Reading a nanobody interface on a bacterial lumazine-binding protein

How does a binder cover a surface where greasy and polar groups lie side by side? This site on a bacterial lumazine-binding protein mixes methionine, leucine and other nonpolar side chains with asparagines, aspartates and a lysine, spread over strands, loops and helix. Burying the nonpolar groups is generally favorable, but any polar group that loses its water needs a new partner.

Target sequence: MSIEEKIEQVIDDLIQTATTYDISKLDNIYHDKLKVVMIDIDDNVNIADKETFKNIFKSKKEAGDPPMNTWAKYHKIDVDGTNAHVLLSRKNNLSGVNQILTLSIDLLFEDNRWQVIREVIFLRPDLE

Starting nanobody sequence: EVQLVESGGGLVQAGGSLRLSCVASGITLQFDELAWYRQPPGNERDWVATIFLGVTKYADSVKGRFTVSRDNAKNTLYLQMNSLEPEDTATYYCWDYTKKIWGQGTLVTVSS

Folding the sequences together gives this model.
């Protein structure tokens, strides 16, 4: 399995874990220094740390929300030593409605595994 | 000290407008799912509006009259209330679903 295929598998696992609200697995995939940056359609910038981002999924689990949309389309996977970057599109319904996202995800190889250390998320208008 | 502090309430004549603010201190709002609730005199606390990830939702009784927004640079949640009716008289609270923190409330009285 190529390193690029391993990186794709980590992101596939992240999608499955997040959409089913598996907080303990999220904790393992996300680096302790995780930063999530979201830019919404009004250009507002929102920044969350690991604990806040996990609490969003925990809140949805406690509310009994059904599993979220898992659709993803990979655009590019780059690997440079212990760093990797993934550019992908997602459909996401975390807000309660379907949204189209473009995600730039940075990964770091640490503790003998690839961990997600940064997500930059651009909300796209849902024209469909 | 972690708190949410509402302001902007007061007495207003029916048909008037008010803008409420909810300023967070001791925390940053980040991605938090945020809401306004209201408690009419002698009644339970009712949901008014929610803003989360660029999506706003409103109770049927306020749709088209109220607008929720946020300004993360100012760490503030807003509620613009237009075309106010006496039935809108209540203490208004901000709520952070993500961190589970209530504000202290601001009173809005709409006179007929």
């Amino acid at each position: 399995m190529s390193i690029e295929e391993k990186i794709e598998q980590v992101i596939d696992d992240l999608i499955q874990t997040a959409t089913t609200y598996d907080i303990s697995k999220l904790d393992n995939i996300y680096h302790d220094k995780l930063k999530v940056v979201m830019i919404d359609i009004d250009d507002n910038v929102n920044i969350a740390d690991k604990e806040t981002f996990k609490n969003i999924f925990k809140s949805k689990k406690e509310a009994g929300d059904p599993p979220m949309n898992t659709w993803a389309k990979y655009h590019k996977i780059d690997v440079d030593g212990t760093n990797a970057h993934v550019l992908l599109s997602r459909k996401n319904n975390l807000s309660g409605v379907n949204q189209i996202l473009t995600l730039s995800i940075d990964l770091l190889f640490e503790d003998n595994r690839w961990q997600v250390i940064r997500e930059v998320i651009f909300l796209r208008p849902d024209l469909e | 000290e972690v708190q949410l502090v509402e302001s902007g309430g007061g007495l207003v004549q029916a048909g008037g407008s008010l803008r409420l603010s909810c300023v967070a201190s001791g925390i940053t709002l980040q991605f938090d799912e945020l809401a306004w609730y209201r408690q009419p005199p002698g009644n339970e606390r009712d949901w008014v509006a929610t803003i989360f990830l660029g999506v706003t939702k409103y109770a049927d009784s306020v749709k088209g009259r109220f607008t929720v927004s946020r300004d993360n640079a100012k760490n503030t949640l807003y509620l613009q209330m237009n075309s106010l009716e006496p039935e809108d008289t209540a203490t208004y609270y901000c709520w952070d679903y993500t961190k589970k923190i209530w504000g202290q409330g601001t009173l809005v009285t709409v006179s007929s």

Residues are numbered sequentially along each chain, not by an antibody scheme. Each mutant is made from the current lead, initially the starting nanobody, and compared with it. All structures and binding changes described here are computational predictions, not experimental observations.

1. Q: Binder V55, in CDR2, rests against target loop residues S95 and V97. What is the expected binding outcome of V55H? A: Likely comparable to the current lead. Histidine keeps the V97 contact and gives up S95, suggesting that valine's particular shape is not essential. The change is not kept.

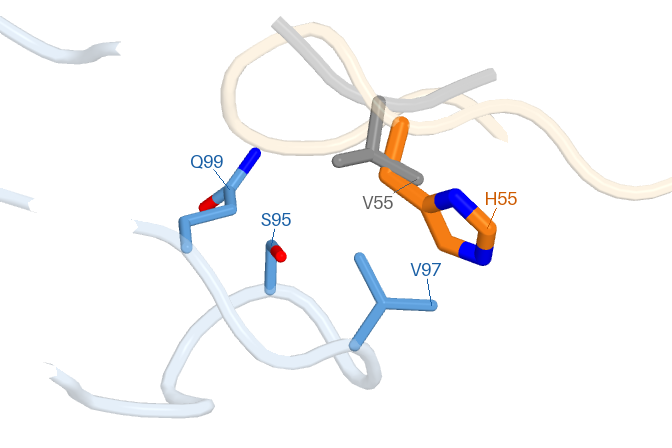
V55H near target S95, V97 and Q99, with the old side chain gray, the new one orange and target residues blue. In every panel, a dashed line is a polar contact in that particular model; some don't hold up in repeat predictions, and the text doesn't count them.

2. Q: Binder K57, in CDR2, only grazes target S95 and G96. How does K57R affect the bound state? A: Its predicted stability is essentially unaltered. Arginine makes no lasting target contact, so a different positive group at this fringe seems to add nothing. Lysine stays.

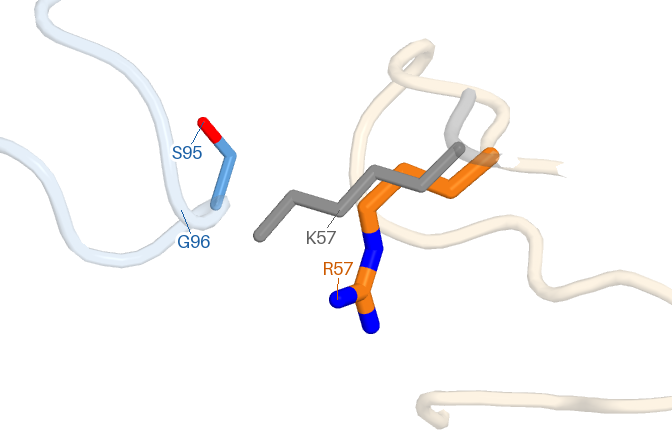
K57R beside target S95 and G96.

3. Q: Binder L53, in CDR2, nestles against target M38, L94 and S95. Would the nanobody bind better or worse after L53N? A: Worse, according to the prediction. The mutant has no reliable bound arrangement from which to read contacts. Asparagine is close to leucine in size but polar, and its amide is probably poorly suited to lying against methionine and leucine. Leucine is retained.

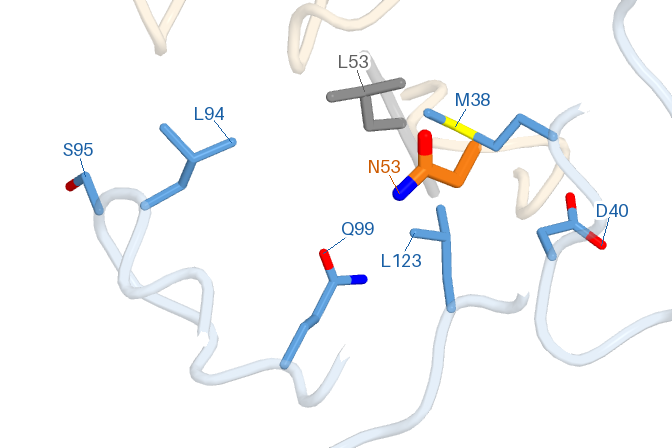
L53N among target M38, D40, L94, S95, Q99 and L123.

4. Q: In the binder's CDR2, F52 lies against target I56, L94 and S95, while G54 brushes target D40. Is the mutant with F52L and G54E expected to keep, gain or lose binding? A: It is expected to lose binding, and it cannot be placed with confidence. Leucine may cover less surface than the ring, or glutamate may be repelled by D40, but the two effects cannot be separated. Neither change is kept.

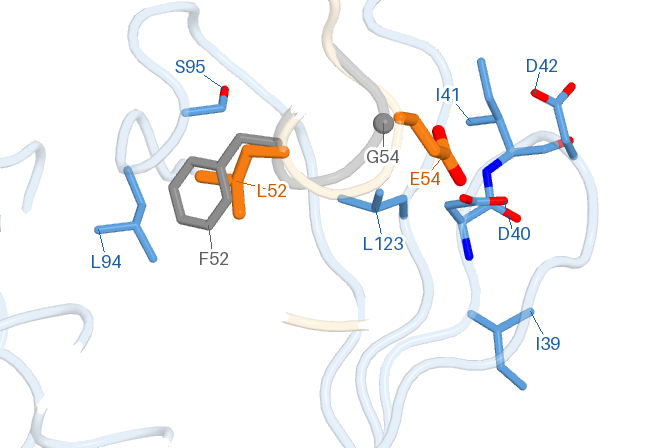
F52L and G54E laid onto the current lead's pose, with target I39, D40, I41, D42, L94, S95 and L123.

5. Q: Binder L29, in CDR1, has no persistent contact with the target. What is the predicted effect of L29I on binding? A: Neutral. Isoleucine does not engage the target either, so exchanging these isomers probably leaves the interface undisturbed. The current lead stands.

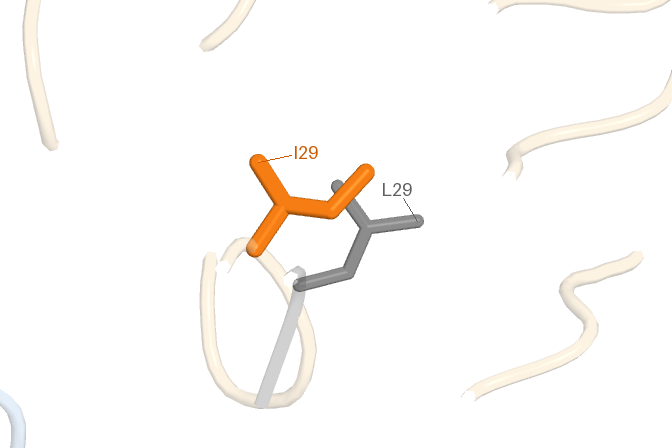
L29I, with no target residue close enough to draw.

6. Q: Binder G54 sits in CDR2, just within reach of target D40. How is G54P expected to bind relative to the current lead? A: Binding is predicted to be impaired, and no dependable pose emerges. Glycine allows backbone angles that proline's ring forbids, so the change may distort the loop that presents binder F52 and L53. Glycine remains.

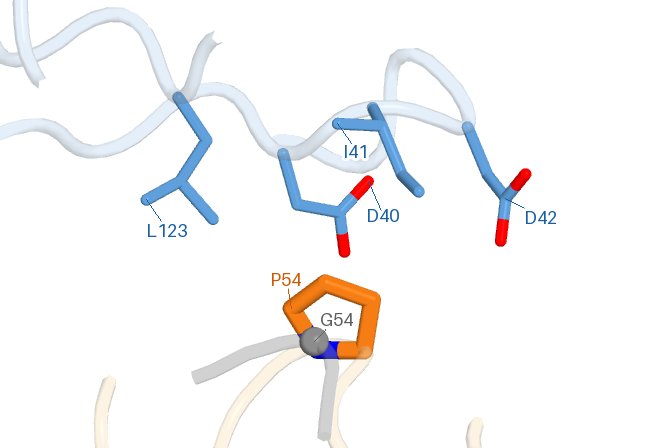
G54P laid onto the current lead's pose, near target D40, I41, D42 and L123.

7. Q: In CDR2, binder L53 meets target M38, L94 and S95, and binder V55 meets S95 and V97. What do L53I and V55K together do to the bound state? A: They are predicted to destabilize it, leaving the new contacts uncertain. Isoleucine branches closer to the backbone and may fit less well, while lysine brings a charge near nonpolar V97. Either could be responsible, and both are set aside.

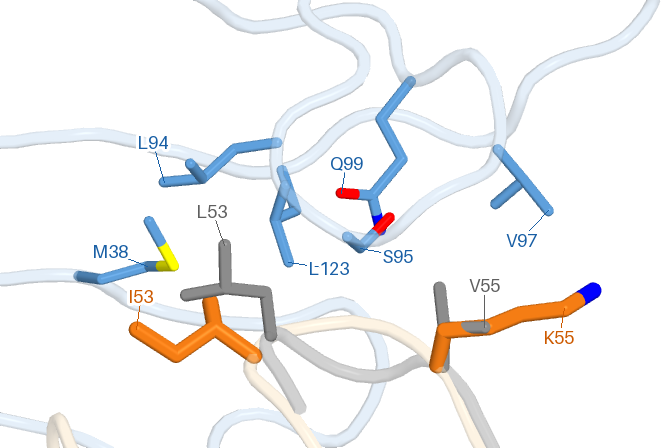
L53I and V55K laid onto the current lead's pose, with target M38, L94, S95, V97, Q99 and L123.

8. Q: Would binding be better or worse after L53F, which puts a ring where the CDR2 leucine touches target M38, L94 and S95? A: Worse, as modelled, with no trustworthy placement on the target. Phenylalanine is also hydrophobic, so greasiness alone appears insufficient. Its larger, flat ring may not fit the space that leucine occupies. The change is dropped.

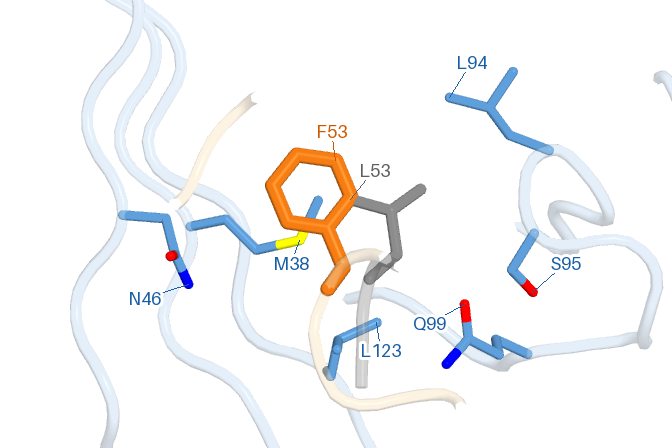
L53F laid onto the current lead's pose, with target M38, N46, L94, S95, Q99 and L123.

9. Q: V55G removes the CDR2 side chain that leans on target S95 and V97. Should this mutant keep, gain or lose binding? A: It is predicted to gain binding. Glycine only skims target S95, V97 and Q99, but binder K57 now settles against target G96 and V97 and hydrogen-bonds to the G96 backbone. Two salt bridges disappear, from binder E33 to target K60 and from binder K100 to target E62. Since histidine made little difference here, glycine's smallness or flexibility may be what lets CDR2 reseat itself. This mutant becomes the current lead.

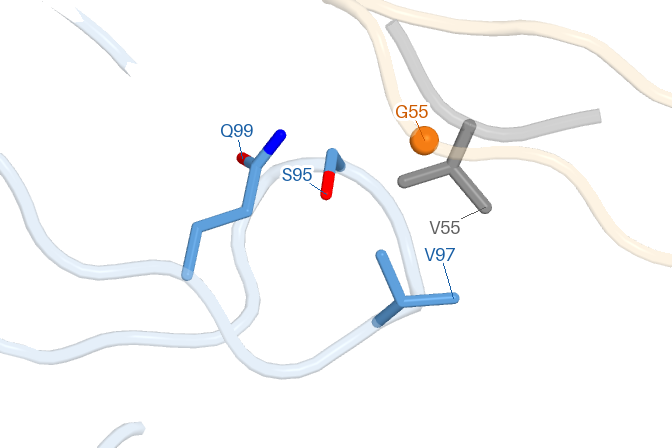
V55G beside target S95, V97 and Q99.

10. Q: In the current lead, binder F31 of CDR1 lies along target strand residues N46, I47 and A48. What is the computed effect of F31W on binding? A: Positive. Tryptophan keeps those contacts and also reaches target V36, M38, F53 and I56. Its backbone hydrogen-bonds to N46, and its side chain to the I47 backbone. Elsewhere, binder F52 parts from target I56, binder L53 parts from target S95, and binder K57 loses its hydrogen bond. The larger ring, with an NH donor that phenylalanine lacks, plausibly outweighs these losses. F31W is carried forward.

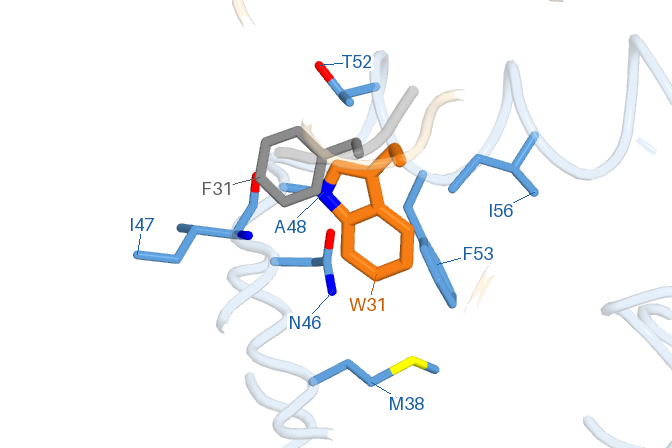
F31W among target M38, N46, I47, A48, T52, F53 and I56.

11. Q: Binder L53 now contacts target M38 and L94 and hydrogen-bonds through its backbone to target Q99, while binder G55 lightly touches S95, V97 and Q99. What outcome is expected from the CDR2 changes L53F and G55R? A: Predicted binding is greatly impaired, and the complex has no well-defined arrangement. L53F was unfavorable alone, and arginine may undo glycine's benefit, though its share is unknown. Neither is adopted.

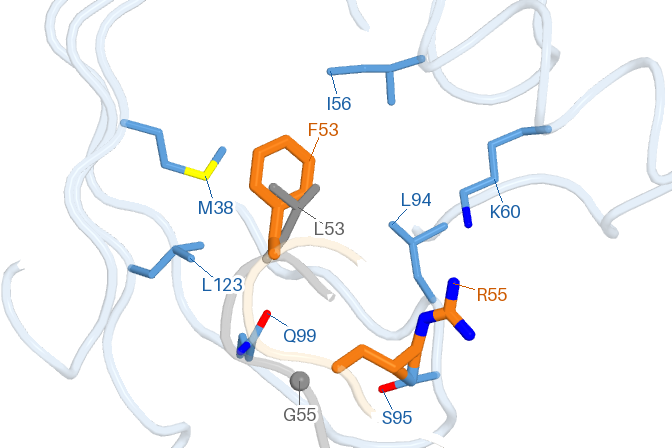
L53F and G55R with target M38, I56, K60, L94, S95, Q99 and L123.

12. Q: Binder F52, in CDR2, now presses against target K60, L94 and S95. How would you characterize the impact of F52Y on the bound state? A: The modelled bound state is strongly destabilized. Tyrosine adds only a hydroxyl, which might crowd its neighbors or be buried without a partner, but no pose is firm enough to show either. Phenylalanine stays.

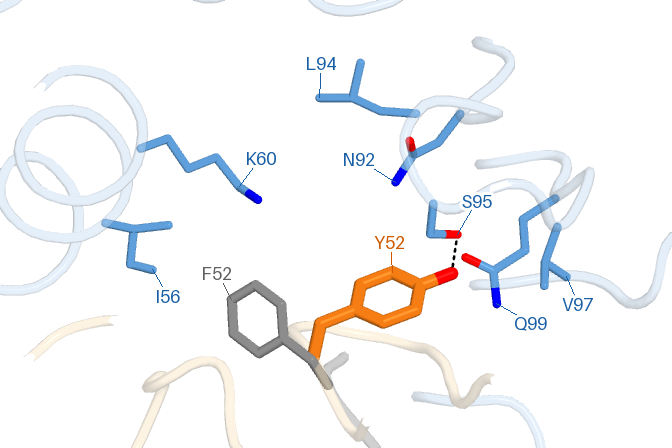
F52Y with target I56, K60, N92, L94, S95, V97 and Q99.

13. Q: Neither D32 in the binder's CDR1 nor Y97 in its CDR3 holds a steady contact with the target. Would it bind better or worse after D32G and Y97K? A: Better, the prediction says. The new residues do not engage the target either, so contacts do not explain the gain. Altered loop flexibility or overall charge is possible, and neither change can be credited alone. Both enter the current lead.

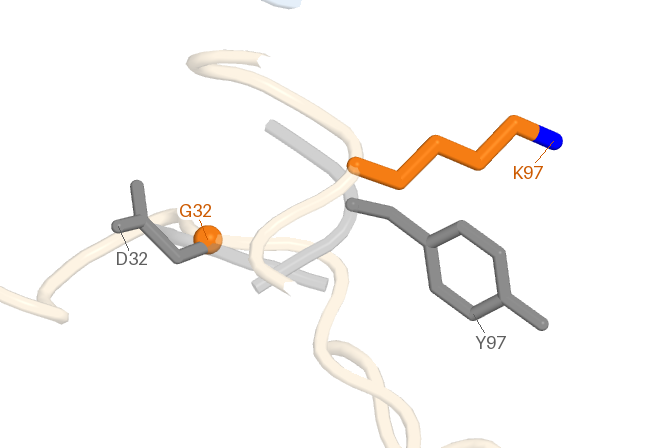
D32G and Y97K, with no target residue close enough to draw.

14. Q: Binder W31, in CDR1, spans target V36, M38, N46, I47, A48, F53 and I56, and binder K57, in CDR2, rests on target G96. Is a mutant with W31F and K57N likely to keep, gain or lose binding? A: It is expected to lose binding. Phenylalanine preserves most contacts but loses V36 and the hydrogen bond to the I47 backbone. The shorter asparagine leaves G96 and merely grazes target V97. Both losses could contribute, and the current lead is unchanged.

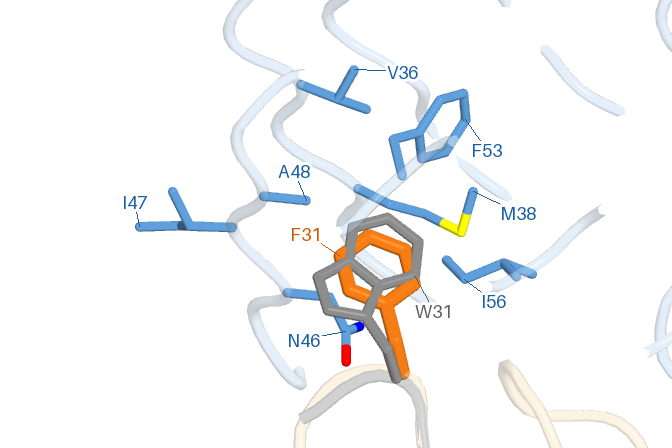
W31F with target V36, M38, N46, I47, A48, F53 and I56.

15. Q: Binder L53 still sits against target M38 and L94, with its backbone bonded to target Q99. What is the predicted effect of L53F alone in this lead? A: Strongly negative. Once more no convincing pose is found. The same direction of effect in different backgrounds suggests that the ring is a poor local fit in CDR2. Leucine is kept.

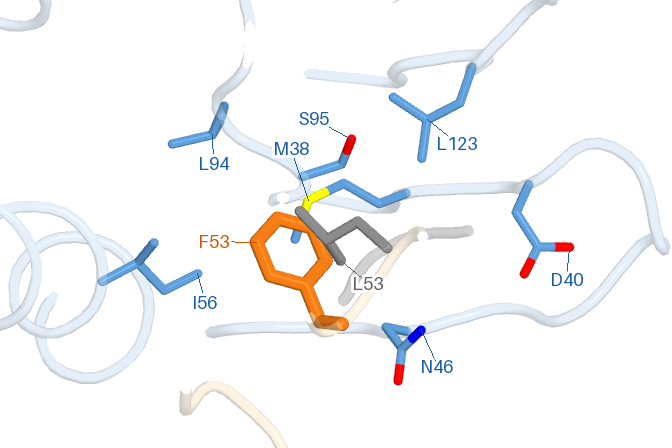
L53F with target M38, D40, N46, I56, L94, S95 and L123.

16. Q: Binder W31 links the target's strand surface, including V36 and the I47 backbone, with helix residues F53 and I56. What binding outcome is expected from W31F alone? A: It is predicted to be impaired relative to the current lead. Phenylalanine retains the backbone hydrogen bond to target N46 and most of the packing, but again loses V36 and the bond to I47. With binder K57 unchanged, this points to the reach and NH group of tryptophan as the likely advantages. W31 stays.

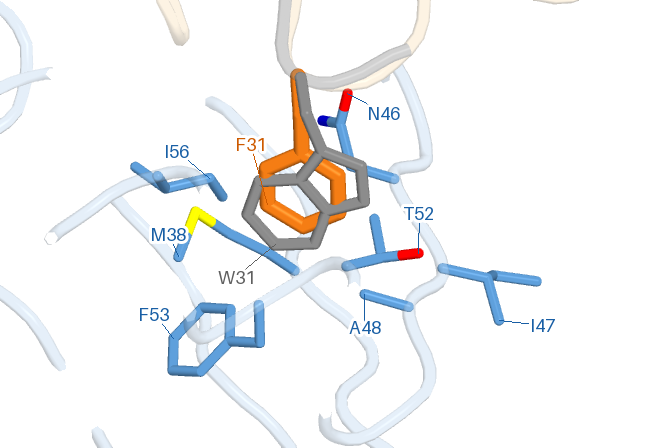
W31F with target M38, N46, I47, A48, T52, F53 and I56.

The best design overall carries F31W, D32G, V55G and Y97K. It is predicted to bind far better than the starting nanobody, with moderate confidence in the modelled interface.

Final sequence: EVQLVESGGGLVQAGGSLRLSCVASGITLQWGELAWYRQPPGNERDWVATIFLGGTKYADSVKGRFTVSRDNAKNTLYLQMNSLEPEDTATYYCWDKTKKIWGQGTLVTVSS

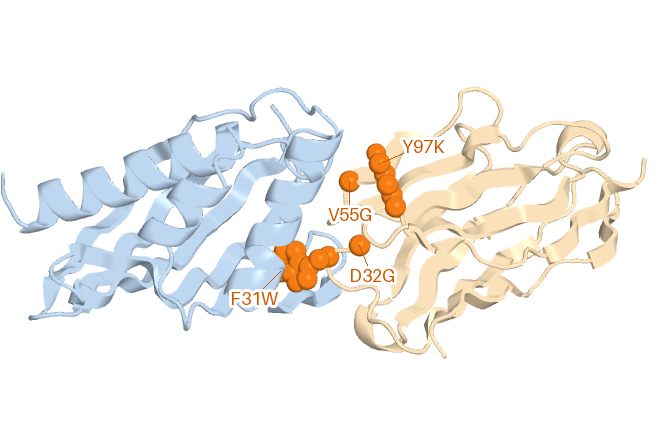
The final complex, with the target pale blue, the binder pale orange and side chains that differ from the start as orange spheres.

What, then, does this target want? The predictions favor an interface built on CDR1 and CDR2. At binder position 31 they prefer tryptophan, which covers nonpolar surface while donating a hydrogen bond to the target's I47 backbone. They favor phenylalanine at 52, against target L94 and S95, and leucine at 53, against target M38 and L94. Glycine is preferred at 55 and is the safest choice seen at 54. D32G and Y97K are favored as a pair, for reasons the contacts leave open.

Around this core, binder K57 rests on target G96, while binder Q30, the backbone of framework R70, and framework N72 hydrogen-bond along the target strand from N44 to I47. Those last three positions are untested. The starting salt bridges appear dispensable.

The predictions argue against asparagine or phenylalanine at binder position 53, tyrosine at 52, proline at 54 and a return to phenylalanine at 31. Charged residues at 54 or 55 also warrant caution, although they appear only alongside other changes.